# Minibinder variants against a MmyB-like protein

The target was the MmyB-like transcription regulator ligand binding domain-containing protein from Pseudomonadota.

Target sequence: MAALAGVGLTWYTWLEQGRDINVSASFLDNISRVLKLDETERRHLFLLAHHRPPAINGRPWCALPPLVRRVIDDLALRPAYVMNLRWDVIGWNAAAERLFGFEARDPAERNMLWMLFADDRLSSRIVEWDMQAPQILASFRRDYAQAPDDEDMIGLVETLEQCSPAFRDLWRRHDVHGRCQGRRSFLVAGIGAVAFEHSTFIVDEEKHLRLVVYAALEEGDTSGALRGANAL

Starting minibinder sequence: SRRYLRQLMHLARYLWFAVIERGIITPEARRLFREADRVIRVMGGDPELMERAEDILLELIRDLIRTYLRWVRARQ

Here is the predicted structure of the unmutated complex.
Amino acid sequence: MAALAGVGLTWYTWLEQGRDINVSASFLDNISRVLKLDETERRHLFLLAHHRPPAINGRPWCALPPLVRRVIDDLALRPAYVMNLRWDVIGWNAAAERLFGFEARDPAERNMLWMLFADDRLSSRIVEWDMQAPQILASFRRDYAQAPDDEDMIGLVETLEQCSPAFRDLWRRHDVHGRCQGRRSFLVAGIGAVAFEHSTFIVDEEKHLRLVVYAALEEGDTSGALRGANAL
Amino acid sequence: SRRYLRQLMHLARYLWFAVIERGIITPEARRLFREADRVIRVMGGDPELMERAEDILLELIRDLIRTYLRWVRARQ
């Protein structure tokens, strides 16, 4: 390899000794600025080095594609939201707003992991939270593993470890394979426990965007109650 | 710093292999690669030689990105 490429053995050997050093997103942003790369050049730099697009100006990792926006808005009775690889929530429909309360959060704190673990406003409305939390964290751990040196991902985990004993204890266990689909029940005002089936779909070619959809499981008056809640 | 220089070397290596496996390495890229090797081999902790190595690697990275993009555009 080295001889065929014209590479001196000394430099190639030195690179082999440092193979475990990953090139961070912040480093690639700096290089893009130093080299004055245009947007196409920058995108290809990230794809070649990281297999992912760059973050956009403090926004969630990826912009919400217009078609995905239209799809979640068309799902009027199905709570649906889109999050990126770090689980920042970048779009949601009215039904999801009623279930999760995204608008009440500061935009910088609209992160599903943060919302579930930094306080109990959301987790207190999830039935059997102590059984749900490990499965949720297993799902996040799989996404976390896709960007092991990402400073934003590491920073999120470190902050949650400092401020949430429940998160810290579960994260340190390295537990159980979770599933990206299953059942989850919420306490809904005026109704009580409402069971949902949920699933997560990757919706972009770069595999960064997660569409999460909930569908009420049920018979009887559950669908009617959700329609009434949506009307409010 | 030594960490910054190491990151530049890793990035140049990633791009080098992406370009060479497509058979499109330019003579300029080969020259820059050899020049970087020469400087890195003798630089030790000398700040001026380290800065020179960084500049050569940045120029190499720029050439590799542009070479790859020309290849992509030619196939469209």

All structures and binding outcomes described here were computed rather than measured.

## Design 1: F33A

For F33A, predicted binding to the target was steady. In binder helix 2, F33 had rested against target V7 and W11. The alanine variant could not be placed reliably, so its contacts could not explain why losing the ring was tolerated. The starting sequence remained the baseline.

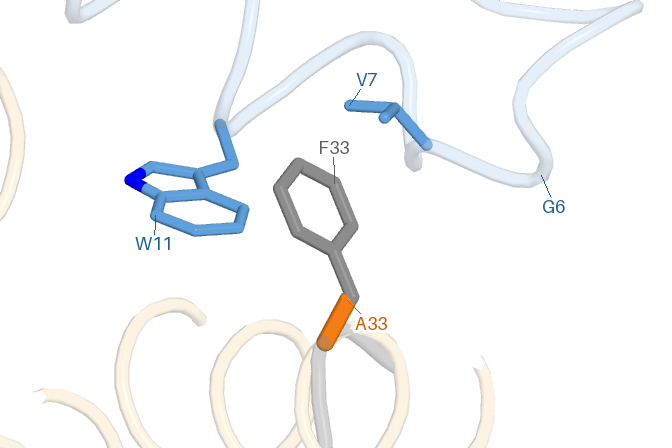
F33A overlaid on the earlier pose near target G6, V7 and W11, with the old side chain gray, the new one orange and target residues blue. Only one of the repeated predictions is pictured each time, with dashes for its possible hydrogen bonds; the discussion ignores those that don't recur across predictions.

## Design 2: H10K

For the H10K variant, modelled affinity held steady. H10, in binder helix 1, had hydrogen-bonded to the backbone of target G18 and touched target I21. Where the flexible, positively charged lysine sat was uncertain, and the swap was not kept.

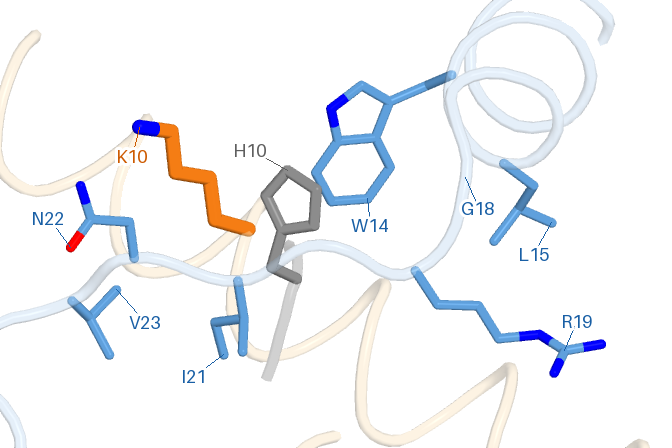
H10K beside target G18, R19 and I21.

## Design 3: H10E

Per the model, binding after H10E moved neither up nor down from the baseline. Glutamate traded the histidine's contacts for packing against target W14. The pose shifted, and binder R13 gained hydrogen bonds to the backbone of target W14 and G18, perhaps offsetting the losses. H10 was retained.

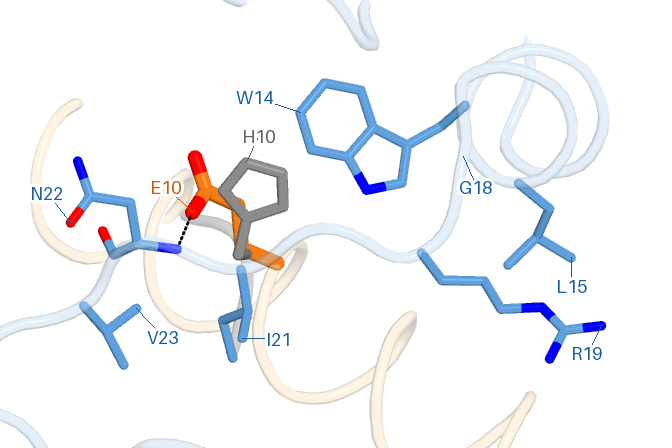
H10E beside target W14, G18 and I21.

## Design 4: R30F

R30F did essentially nothing to predicted binding. The helix 2 arginine had only grazed target G6, and phenylalanine found no consistent partner. A shifted pose brought binder R22, Y68 and W71 into contact with target D106, without a net benefit. The baseline stood.

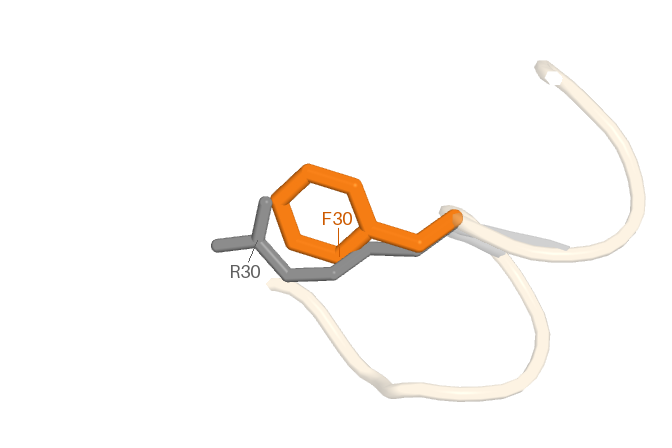
R30F, with the old binder overlaid on the new pose and no target residue near enough to draw.

## Design 5: L8F

The computed interface for L8F was likely on a par with the baseline's. L8, in helix 1, had leaned on target F27. The larger ring kept the site hydrophobic, but its placement was unresolved, and leucine stayed.

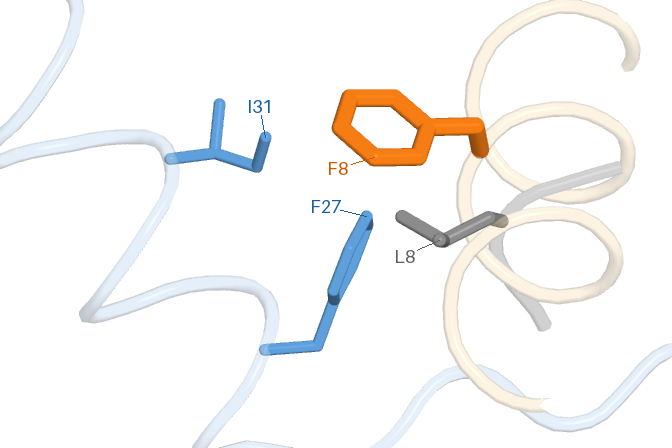
L8F near target F27 and I31.

## Design 6: M9G

For M9G, predicted binding was higher. The helix 1 methionine had packed against target W11, W14 and L15, whereas glycine only brushed W11 and L15. Nearby, binder L5 reached target W14, binder R6 reached target G18, and binder Q7 hydrogen-bonded to the backbone of target N22. Binder H10 and I65 lost their packing against target I21 and E41, respectively.

Glycine usually costs helix stability, but removing bulk here may have let neighboring residues settle against the target. M9G became the baseline.

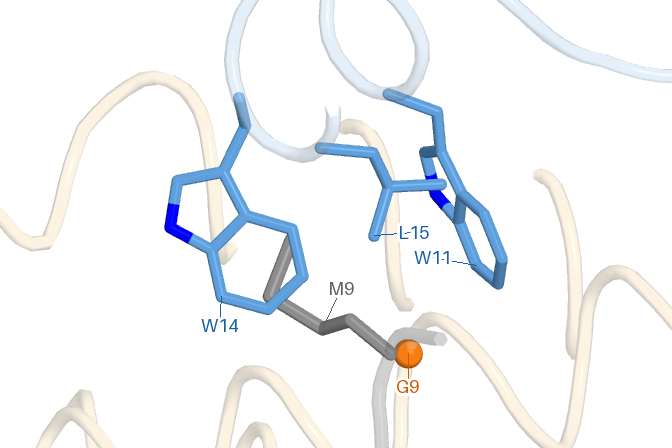
M9G facing target W11, W14 and L15.

## Design 7: L69T

For the L69T variant, modelled affinity improved greatly. In helix 3, threonine kept the leucine's packing against target E41 and H44 and added a hydrogen bond to H44. Binder A18, I65 and V72 gained contacts with target L48, E41 and H44, respectively. A compact side chain with a hydroxyl probably suited this polar patch better than a purely hydrophobic one. L69T joined M9G in the baseline.

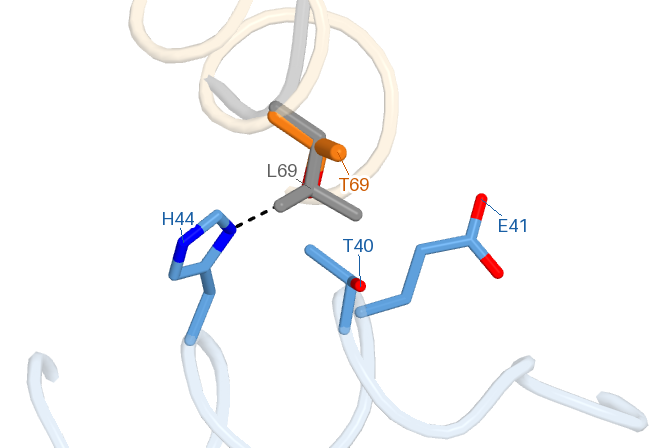
L69T near target T40, E41 and H44, with the old binder overlaid on the new pose.

## Design 8: L11F

Computed binding after L11F moved downward from the baseline. From helix 1, L11 had nestled among target F27, L28, I31 and L45. Phenylalanine lost I31 and reached target V23 and A49. Binder L15 and M43 lost packing against target L45 and W14, respectively, and binder R6 lost its hydrogen bond to the W14 backbone. The ring may have been too bulky to fit without disturbing other contacts, and it was not kept.

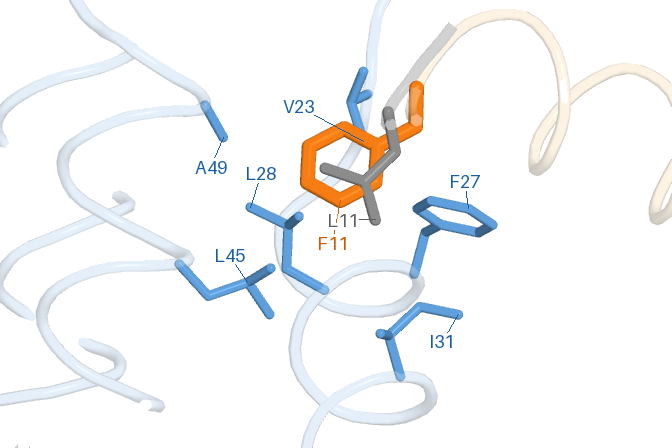
L11F among target V23, F27, L28, I31, L45 and A49.

## Design 9: I61W

I61W sharply reduced predicted binding. The helix 3 isoleucine had sat against target L35. Crowding by the much larger tryptophan was a plausible cause, though no dependable structure was available to show it. I61 was retained.

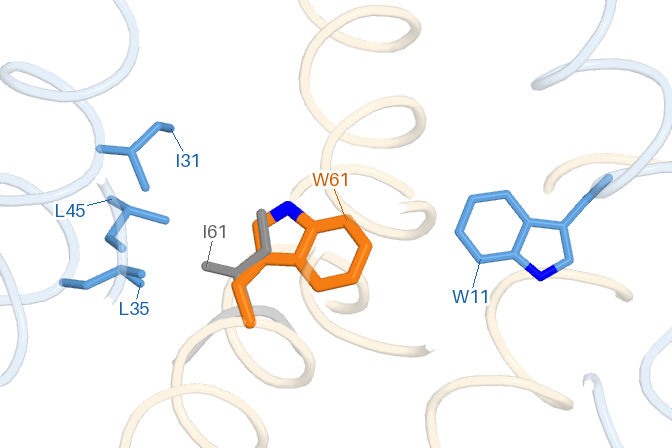
I61W among target W11, I31, L35 and L45.

## Design 10: R3I

The modelled interface for R3I was likely equal to the baseline's. Near the start of helix 1, both arginine and isoleucine merely skimmed target I21, so the change in chemistry probably had little to act on. The swap was set aside.

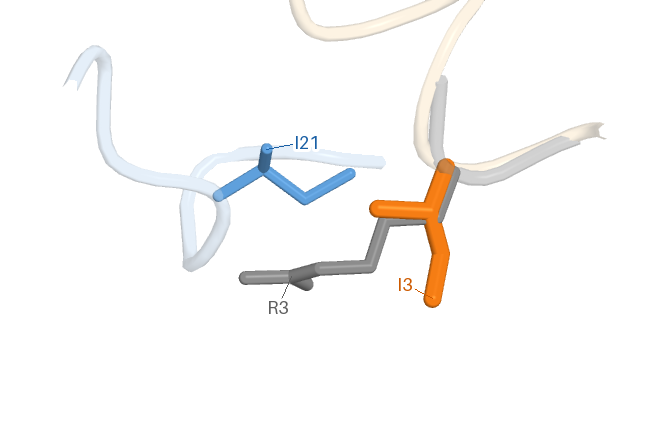
R3I beside target I21.

## Design 11: T69Y

For T69Y, expected binding was far lower. Threonine had packed against target E41 and H44 and hydrogen-bonded to H44; the tyrosine variant's pose was uncertain. Since both carry a hydroxyl, the result suggested that size and hydroxyl placement mattered at this helix 3 site. T69 stayed.

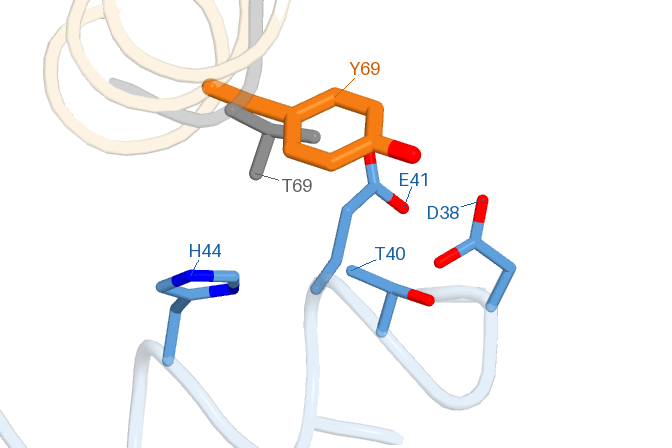
T69Y near target D38, T40, E41 and H44.

## Design 12: R41N

For the R41N variant, predicted affinity held level. In helix 2, the shorter, neutral asparagine touched target T10 as arginine had, suggesting that this contact needed no positive charge. The baseline was unchanged.

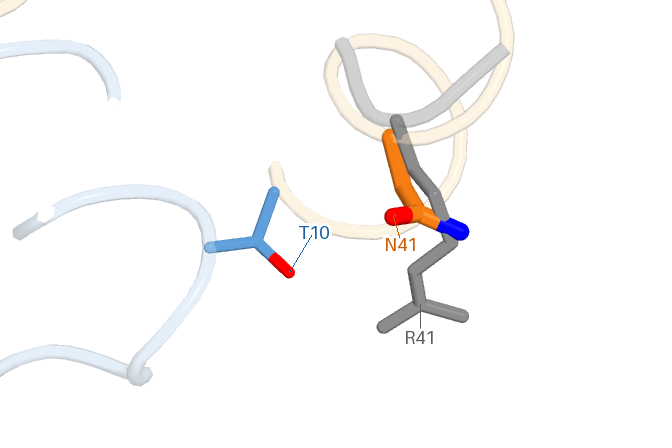
R41N beside target T10.

## Design 13: F17M

In the model, binding after F17M neither rose nor fell. The helix 1 phenylalanine had lain against target Y12, while methionine made only glancing contact with target M1. The aromatic pairing apparently contributed little, and the swap was not carried forward.

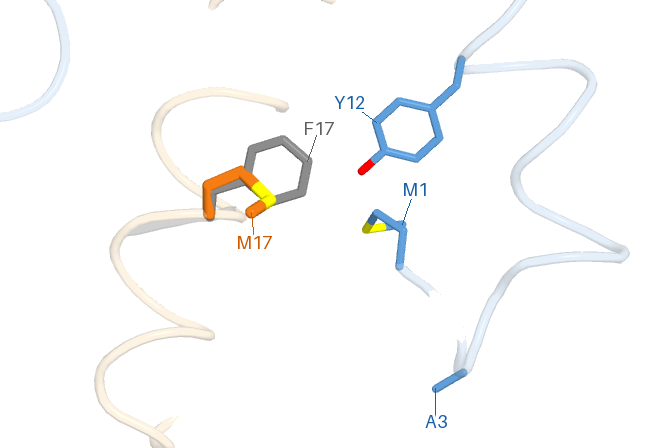
F17M near target M1, A3 and Y12.

## Design 14: D37M

D37M made essentially no difference to computed binding. In helix 2, methionine still packed against target W11 but lost the aspartate's hydrogen bond to its backbone. Binder I40 and R41 lost contact with target W11 and T10, respectively, while binder R13 reached W11, possibly compensating. D37 stayed.

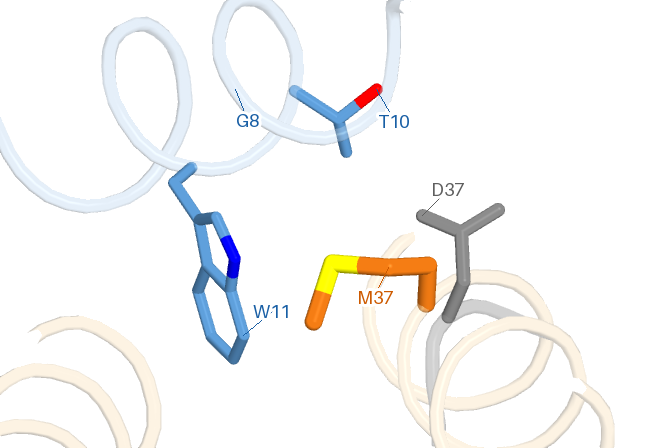
D37M near target G8, T10 and W11.

## Design 15: Y68N

The predicted interface for Y68N was likely far worse than the baseline's. The helix 3 tyrosine had packed against target H44 and L48 and hydrogen-bonded to target D106; asparagine kept only L48. Binder W71 also parted from D106, and binder R6 lost its hydrogen bond to the backbone of target W14. Asparagine seemed too short to span the site, and Y68 was retained.

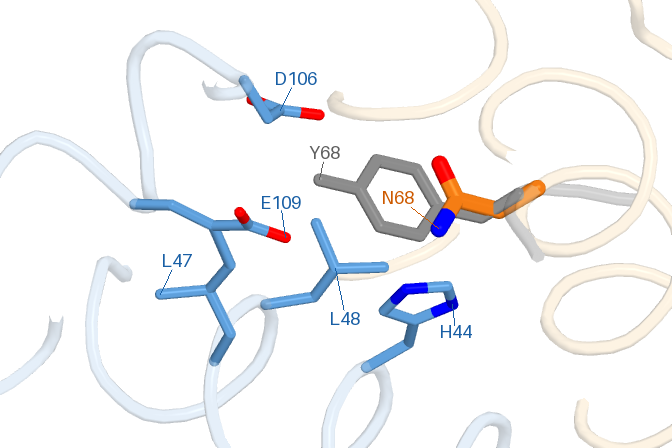
Y68N among target H44, L47, L48, D106 and E109.

## Design 16: R6Y

For R6Y, modelled binding was higher. The helix 1 arginine had touched target W14 and I21 and hydrogen-bonded to the W14 backbone. Tyrosine kept that packing, extended it to target Q17 and G18, and hydrogen-bonded to Q17 instead. Elsewhere, binder R13 reached target V7, binder D37 moved its hydrogen bond from the target W11 backbone to target T10, and binder R41 left T10. A broad ring with a polar tip probably matched this mixed surface well. R6Y entered the baseline.

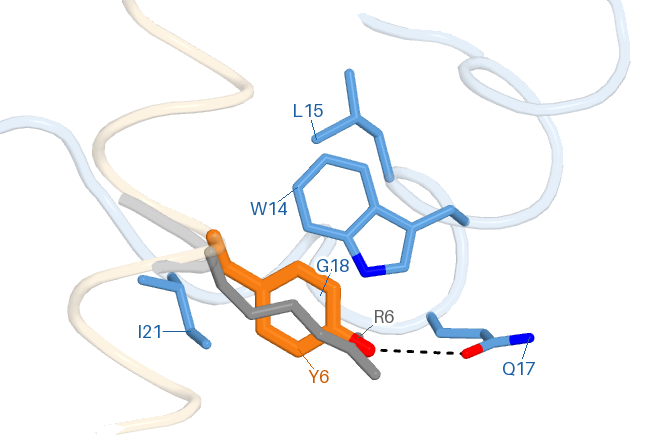
R6Y among target W14, L15, Q17, G18 and I21.

## The design carrying R6Y, M9G and L69T

The best design overall combined these three swaps. It was predicted to bind far better than the start, and its interface was modelled with confidence.

Final sequence: SRRYLYQLGHLARYLWFAVIERGIITPEARRLFREADRVIRVMGGDPELMERAEDILLELIRDLIRTYTRWVRARQ

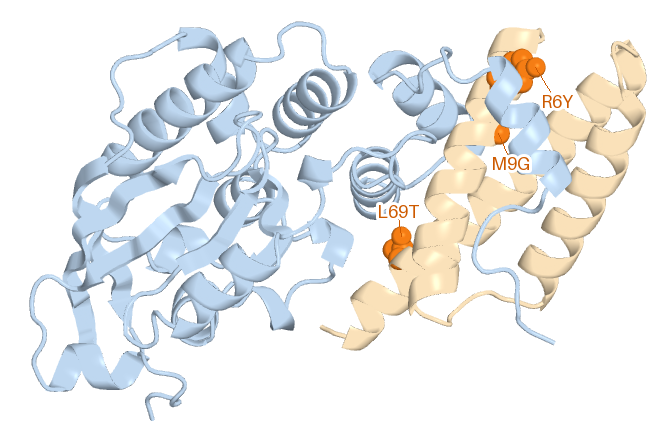
The whole final complex, with the target pale blue, the binder pale orange and the changed residues Y6, G9 and T69 as orange spheres.

## What the predictions favored

On binder helix 1, the predictions favored tyrosine at position 6, covering target W14, Q17, G18 and I21, and glycine over methionine at position 9, opposite target W11 and L15. Position 11 did better with leucine than phenylalanine in the hydrophobic patch of target F27, L28, I31 and L45.

On helix 3, they favored isoleucine at position 61 against target L35, and tyrosine at 68, with its ring on target H44 and L48 and a hydrogen bond to target D106. At 69 they favored a small, polar threonine able to hydrogen-bond to H44.

Binder positions 3, 8, 10, 17, 30, 33, 37 and 41 tolerated the individual swaps tried, without benefit. The changes to avoid, by these predictions, were bulky aromatic residues at 11, 61 or 69 and a short side chain in place of the ring at 68.